# A two-helix minibinder against a wheat pectinesterase inhibitor domain

We began with a 63-residue minibinder that laid two helices across a pectinesterase inhibitor domain-containing protein from wheat (Triticum). All structures and binding outcomes here came from computation, and none was measured.

The target: MAEDLPRLSPQSALKMDQRKTAATTHFLASEGAAEADTWGLAKTAVLIGINLADDAIFDLTHGKILPEPKDKKAEAAMDACVKAYDKVGLAFAEASDELRARRYPAAKEEMASVAPLLQRCDGGLVKVGLPSPLPRYSADCLQTTIIGIAITNLVK

The starting design: EKKEIIKRAKELAKSIYERSEKELEEYKKEGEDAFDLEVFAKNLGEIKEAYNFFEEAEKKFSS

Structure prediction before any mutation:
């Protein structure tokens, strides 16, 4: 029997991201006292991205920024956005792992993959006449990738 | 360039946590589940820690 879980629940996704975020935060606190470490700054920027994705999924699944869907097309568009932000959170989490492994080009590639995901969510909502979460999450996630990539470029 | 990027990161973190503080208070008034509120509050605290980290890095760079 193939696994038949519903789409990743917001609470399960948040718990997974919390563990990654907590481990990252604890590590940064322990490392930050020793230096003005550009590597630690890059990991901190990625932490912001993970938290933004978690908060976006929370808001999307709790009716905070979009009304309850009235038909199946609207429901599918909202589900696609939840999945898009889940992938955004994963991309930032993978970037954190790549930074920890000192694989900087891979970390930047993960961060760069965020922008198309944001556009996929926003475009899908527009097509069904739903408002975009752009001011709260999409713009902030994009800025986070720009900052994170820029800081990663300074790590040597 | 490093100082400017750190300043942008600090300002982004500040903007996010200020907005999230207001949202958390709104969600409490709306009667959101206690577990979900705790998760949201934890994420808010981590953004505030990120802000503090960037602020300290900015001071170090400027001194």
């Amino acid at each position: 029997m193939a696994e038949d879980l519903p789409r990743l629940s917001p609470q399960s996704a948040l718990k997974m991201d919390q563990r990654k975020t907590a481990a990252t935060t604890h590590f940064l606190a322990s490392e930050g006292a020793a230096e003005a470490d550009t590597w630690g700054l890059a990991k901190t920027a990625v932490l912001i991205g993970i938290n933004l994705a978690d908060d976006a999924i929370f808001d999307l699944t709790h009716g905070k920024i979009l009304p309850e869907p009235k038909d199946k097309k609207a429901e599918a568009a909202m589900d696609a956005c939840v999945k898009a932000y889940d992938k955004v959170g994963l991309a930032f989490a993978e970037a954190s792992d790549e930074l920890r492994a000192r694989r900087y080009p891979a970390a930047k590639e993960e961060m760069a993959s965020v922008a198309p995901l944001l556009q996929r969510c926003d475009g899908g909502l527009v097509k069904v006449g739903l408002p975009s979460p752009l001011p709260r999450y999409s713009a902030d996630c994009l800025q986070t990738t720009i900052i994170g990539i820029a800081i990663t470029n300074l790590v040597k | 360039e490093k100082k400017e990027i750190i300043k942008r990161a600090k300002e982004l973190a500040k903007s996010i946590y200020e907005r999230s503080e207001k949202e958390l208070e709104e969600y409490k008034k709306e009667g959101e589940d206690a577990f979900d509120l705790e998760v949201f509050a934890k994420n808010l605290g981590e953004i505030k820690e990120a802000y503090n980290f960037f602020e300290e890095a900015e001071k170090k760079f400027s001194s």

The binder's first helix ran past target residues I151, I147, D140 and R136. Its second helix stretched from the target's H62 and F58, past D55, to I48 and L41. Each step mutated the current lead, the best design so far, and was compared with it.

## The aromatic contacts and the helical core

Our first step was F53Y. The binder's F53 rested against target G32, G40, L41 and T44. The mutation was predicted to be harmless but no help, so it was set aside. Tyrosine kept these contacts except G32, and its hydroxyl found no steady partner.

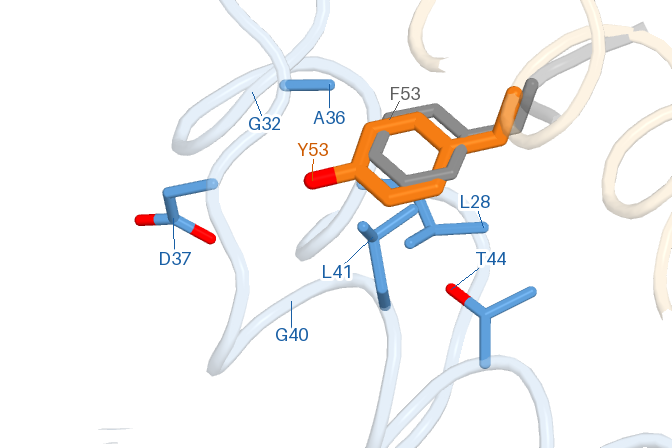
F53Y near target G40, L41 and T44, with the old side chain in gray, the new one in orange and target residues in blue. Throughout, dashed lines are the polar contacts of just the one model drawn; the discussion ignores those that don't recur across predictions.

Next came F40Y, where the binder's phenylalanine leaned on target F58. Predicted binding was essentially unchanged, and the lead stood. Tyrosine touched both F58 and target D55, but formed no hydrogen bond with the acid.

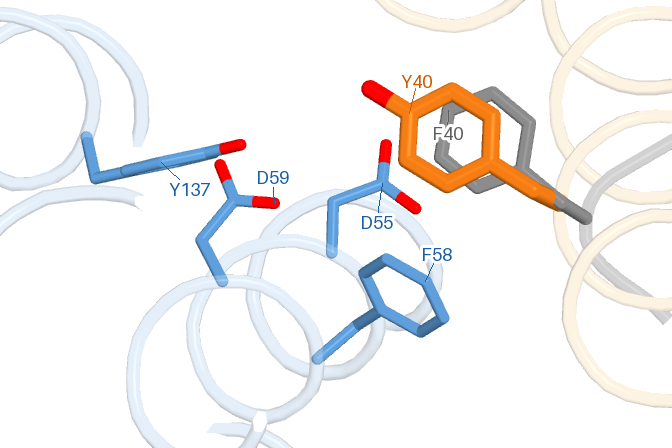
F40Y with target D55, F58 and D59.

We then paired I16V with E49D. The binder's I16 touched target L52, while E49 had no lasting contact. The pair performed on a par with the lead in silico and was not kept. Valine still reached L52 and aspartate stayed clear of the target, so little had changed.

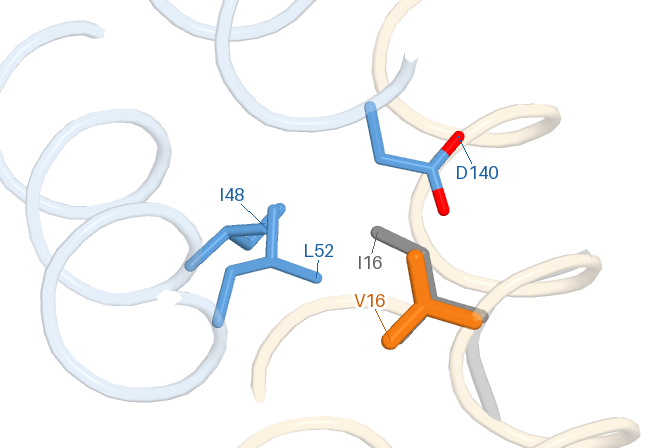
I16V with target I48, L52 and D140.

The following step combined I16M, at that same L52 contact, with F54L. The binder's F54 nestled among target L41, T44, A45 and I48. This design was a far poorer predicted binder. Methionine added target I48 and N51, but leucine held only T44, and the binder's L12 lost target Q143 and I147. Removing the ring plausibly left a hydrophobic hollow unfilled, though neither mutation was tested alone.

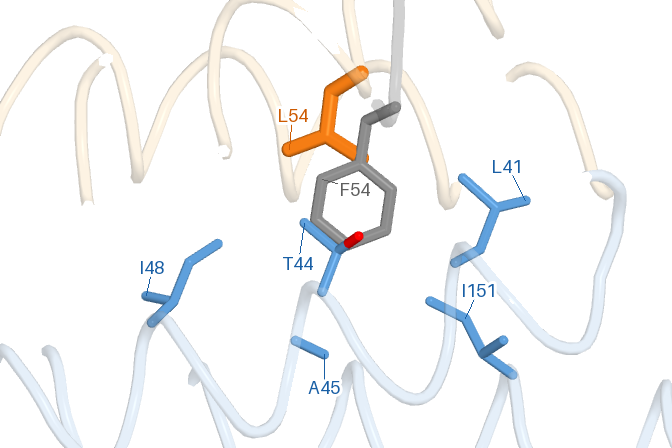
F54L with target L41, T44, A45 and I48.

A9S and A13S came together, replacing binder alanines that only grazed target I147 and I48, respectively. They were predicted to impair binding severely. The serines also made only glancing contact, while the binder's F54 lost target A45 and its A57 lost target L41. Hydroxyls may be costly in such greasy surroundings, and serine favors helices less than alanine, but we could not separate the two mutations.

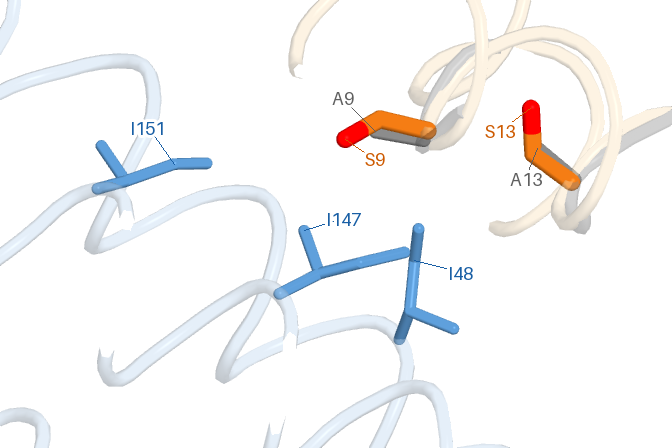
A9S and A13S with target I48, I147 and I151.

## Around the target's D55, F58 and D59

With F40R we returned to the binder phenylalanine beside target F58. The mutation was predicted to improve binding, and this design became the current lead. Arginine formed salt bridges with target D55 and D59, while the binder's E32 picked up F58. A positive charge probably suited these neighboring acids better than either neutral ring had.

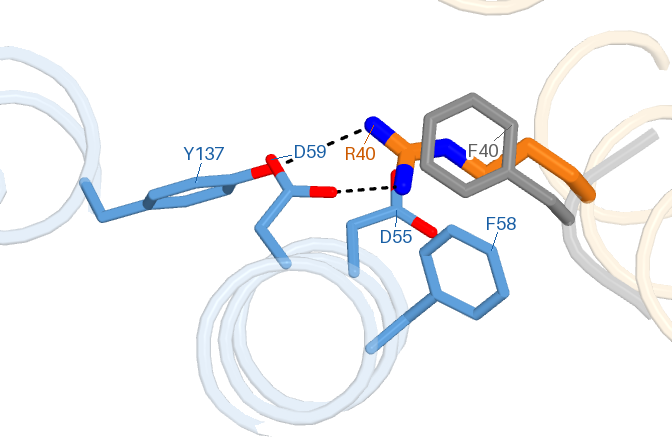
F40R with target D55, F58 and D59.

Then came Y27T. The binder's Y27 lay against target F58 and K64 and hydrogen-bonded to D59. The variant underperformed in silico and was dropped. Threonine merely brushed K64, apparently too short to supply either the ring's packing or its hydrogen bond.

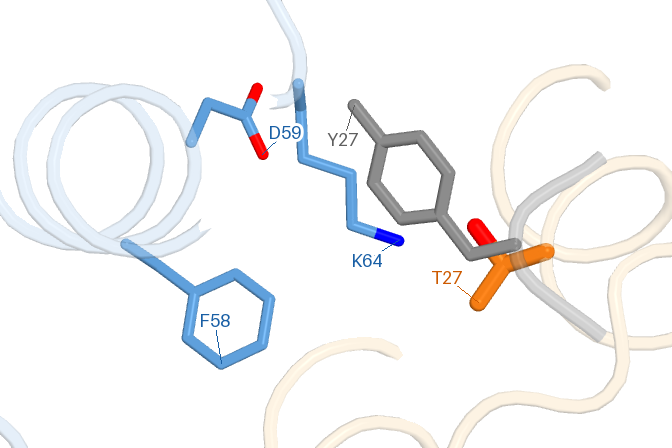
Y27T with target F58, D59 and K64.

## Along the binder's first helix

A9Y put a large ring where the binder's alanine had scarcely met target I147. By the model, this design was less likely to bind. Tyrosine touched target A45, I48 and I147 and hydrogen-bonded to the A45 backbone. However, the binder's L12 lost target T144 and I147, and its F54 lost I48. The ring seems to have made its contacts by displacing its neighbors.

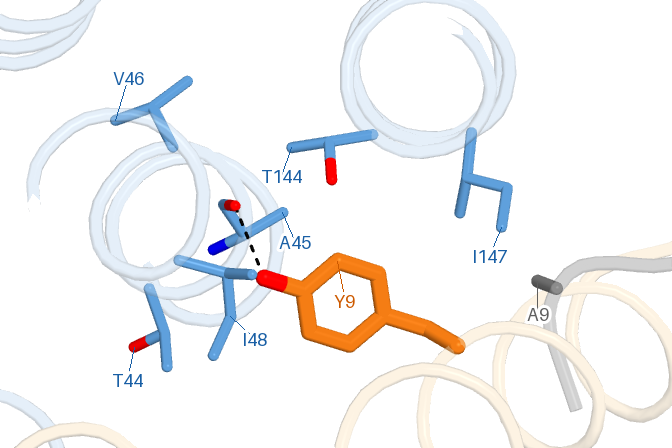
A9Y with target A45, I48 and I147.

The next mutation was R8Q. The binder's R8 had hydrogen-bonded to target Q143 at the start, but in the current lead it only skimmed I147. The change was predicted to be neutral, and arginine stayed. Glutamine sat loosely by Q143 and I147, suggesting that this position contributed little.

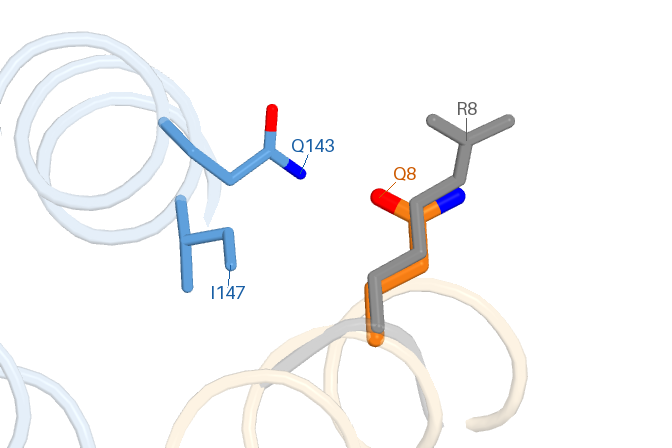
R8Q with target Q143 and I147.

L12H replaced a binder leucine seated among target D140, Q143, T144 and I147. It was predicted to be harmful. Histidine hydrogen-bonded to T144 and the D140 backbone, yet farther away the binder's R40 lost its salt bridge to target D55. The new bonds perhaps did not repay the cost of burying a polar ring in place of leucine.

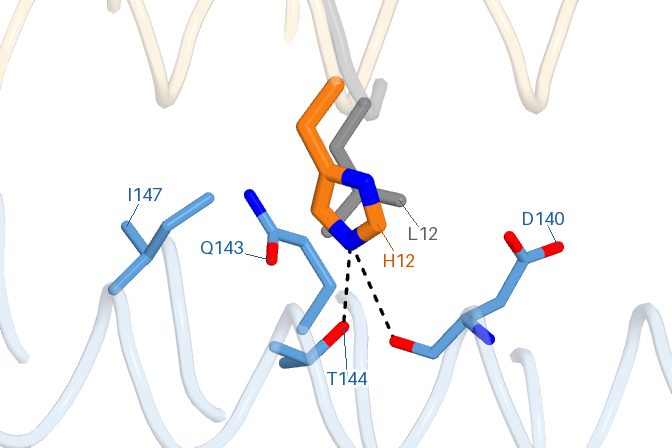
L12H with target D140, Q143, T144 and I147.

With I16L we revisited the binder's contact with target L52. The result was a comparable predicted binder, and the lead remained. Leucine kept L52 and also reached target D140. Taken with the valine result, this suggested some freedom among branched hydrophobic side chains.

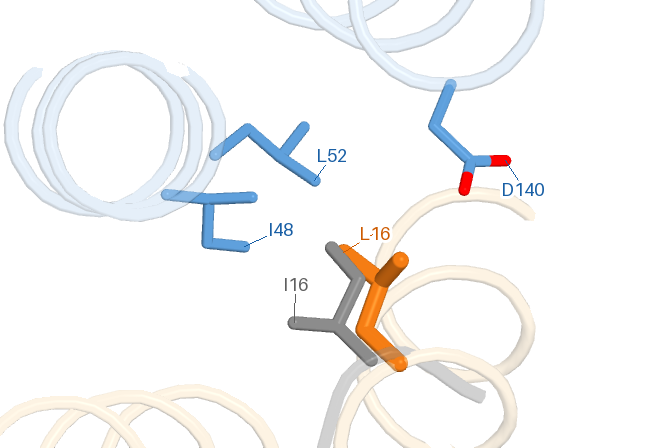
I16L with target I48, L52 and D140.

We then combined L12T with E30D, changing the binder leucine beside target T144 and a binder glutamate salt-bridged to target K64. Together they were predicted to impair binding. Aspartate preserved the bridge, whereas threonine kept Q143 and I147 but lost D140 and T144. That made position 12 the likelier cause, although this step did not isolate it.

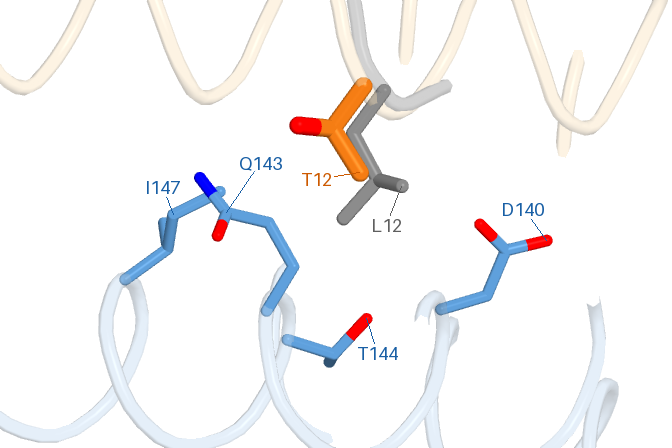
L12T with target D140, Q143, T144 and I147.

## The charged flanks and the I147 surface

E46D shortened a binder glutamate that hydrogen-bonded to target N51. Binding was predicted to be much the same, and the mutation was not kept. Aspartate lost the bond and only brushed target K20, T24, L47 and N51, so that bond was probably dispensable.

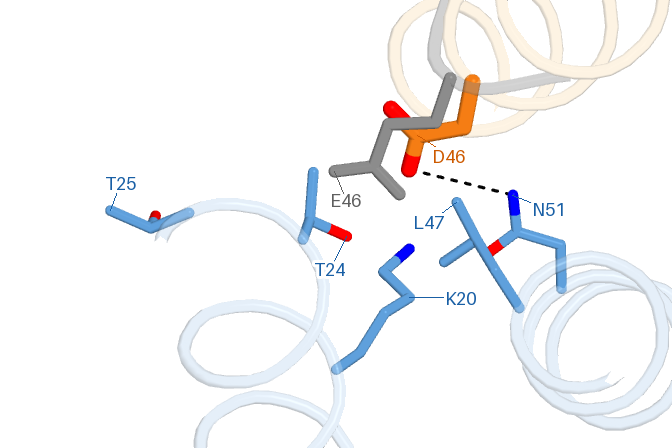
E46D with target K20, T24, L47 and N51.

R40E reversed the charge of the binder arginine that bridged target D55 and D59. It gave a poorer predicted binder. Glutamate touched target F58, but both bridges were gone and its negative charge sat close to D55. Across the series, a simple electrostatic reading fitted: arginine fared best, the neutral rings fell behind it, and so did the acid.

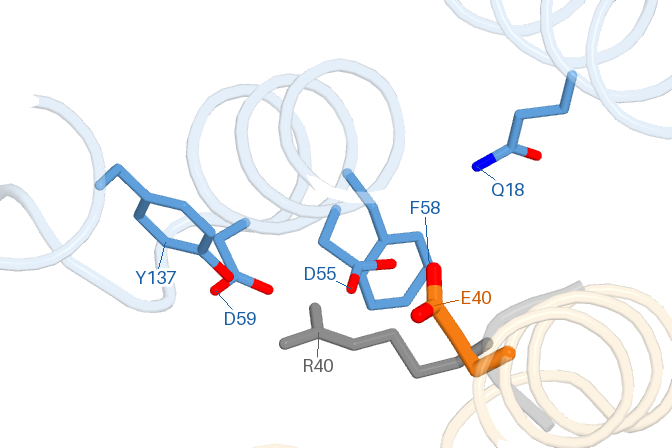
R40E with target D55, F58 and D59.

R8A trimmed away most of the binder arginine that skimmed target I147. This was predicted to be harmless, without displacing the lead. Alanine settled against I147, and, as with glutamine, the missing charge seemed not to matter.

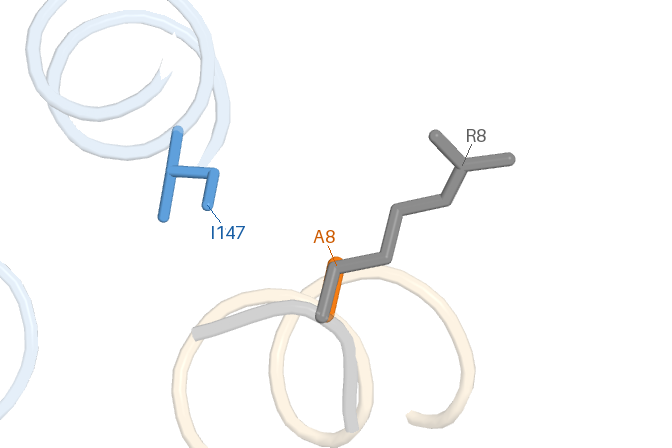
R8A with target I147.

A9V made a modest enlargement of the binder alanine near target I147. The design underperformed in silico. Valine now made firmer contact with I147, so the local contacts did not explain the loss. Every replacement tried here was larger than alanine, which suggested tight space, and valine's low helix propensity may also have counted.

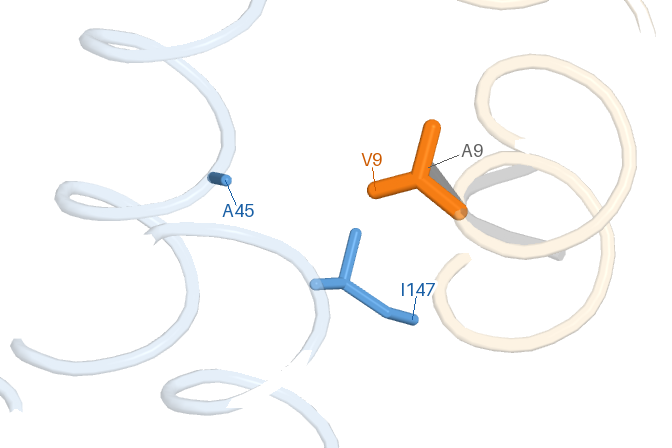
A9V with target A45 and I147.

## The R136 and H62 edges

R19Y and D36L were made together. The binder's R19 formed a salt bridge with target D140 but also pressed against the like-charged R136. Its D36 touched target F58 and hydrogen-bonded to H62. The pair was predicted to improve binding and became the current lead.

Tyrosine lay against target R136 and Y137, and the binder's S15 gained hydrogen bonds to R136. Leucine gathered target L8, F58 and H62 around it. Relief of charge repulsion and added hydrophobic contact may have outweighed the lost salt bridges, including those from binder E23 to target R136 and binder E30 to target K64. Neither mutation could be credited alone.

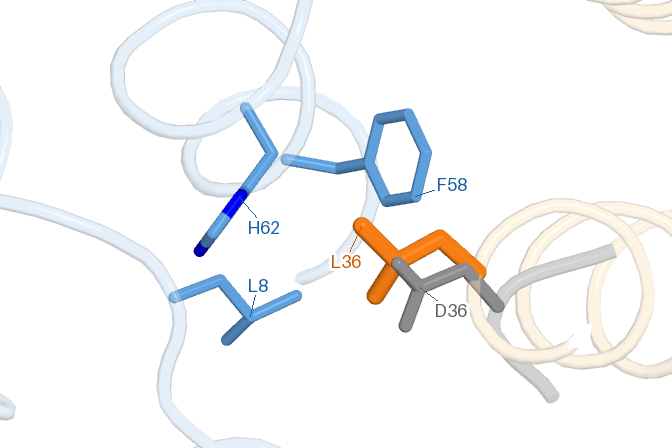
D36L with target L8, F58 and H62.

## The whole interface

That design was the best overall. It carried F40R, R19Y and D36L, had a confidently modelled interface, and was a far better predicted binder than the start.

Its sequence: EKKEIIKRAKELAKSIYEYSEKELEEYKKEGEDAFLLEVRAKNLGEIKEAYNFFEEAEKKFSS

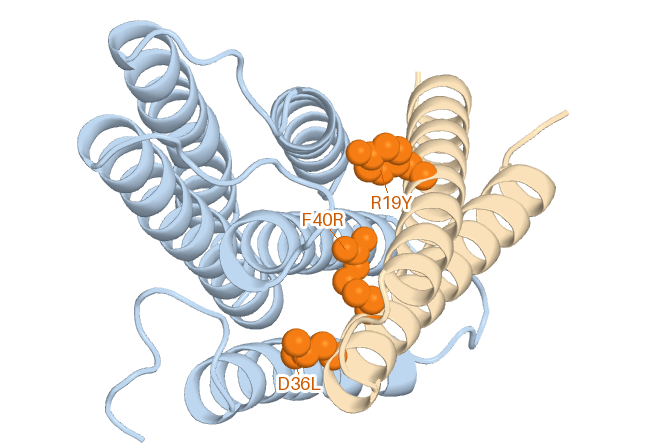
The final complex, with the target in pale blue, the binder in pale orange and side chains that differ from the start as orange spheres.

So what did this target want? The predictions favored a positive side chain at binder position 40, facing target D55 and D59, and tyrosine at 27, spanning target F58 and D59. They favored leucine at binder position 12, against target T144 and I147. With less certainty, because the evidence came from paired mutations, they favored phenylalanine at 54, alanine at 13, and tyrosine at 19 together with leucine at 36.

Binder positions 8, 16, 46, 49 and 53 tolerated conservative changes, and position 8 even accepted alanine. The things to avoid, by the model, were an acid at 40, a short side chain at 27, polar replacements at 12 and anything larger than alanine at 9. Extra hydrogen bonds brought no predicted benefit when they came at the expense of existing packing.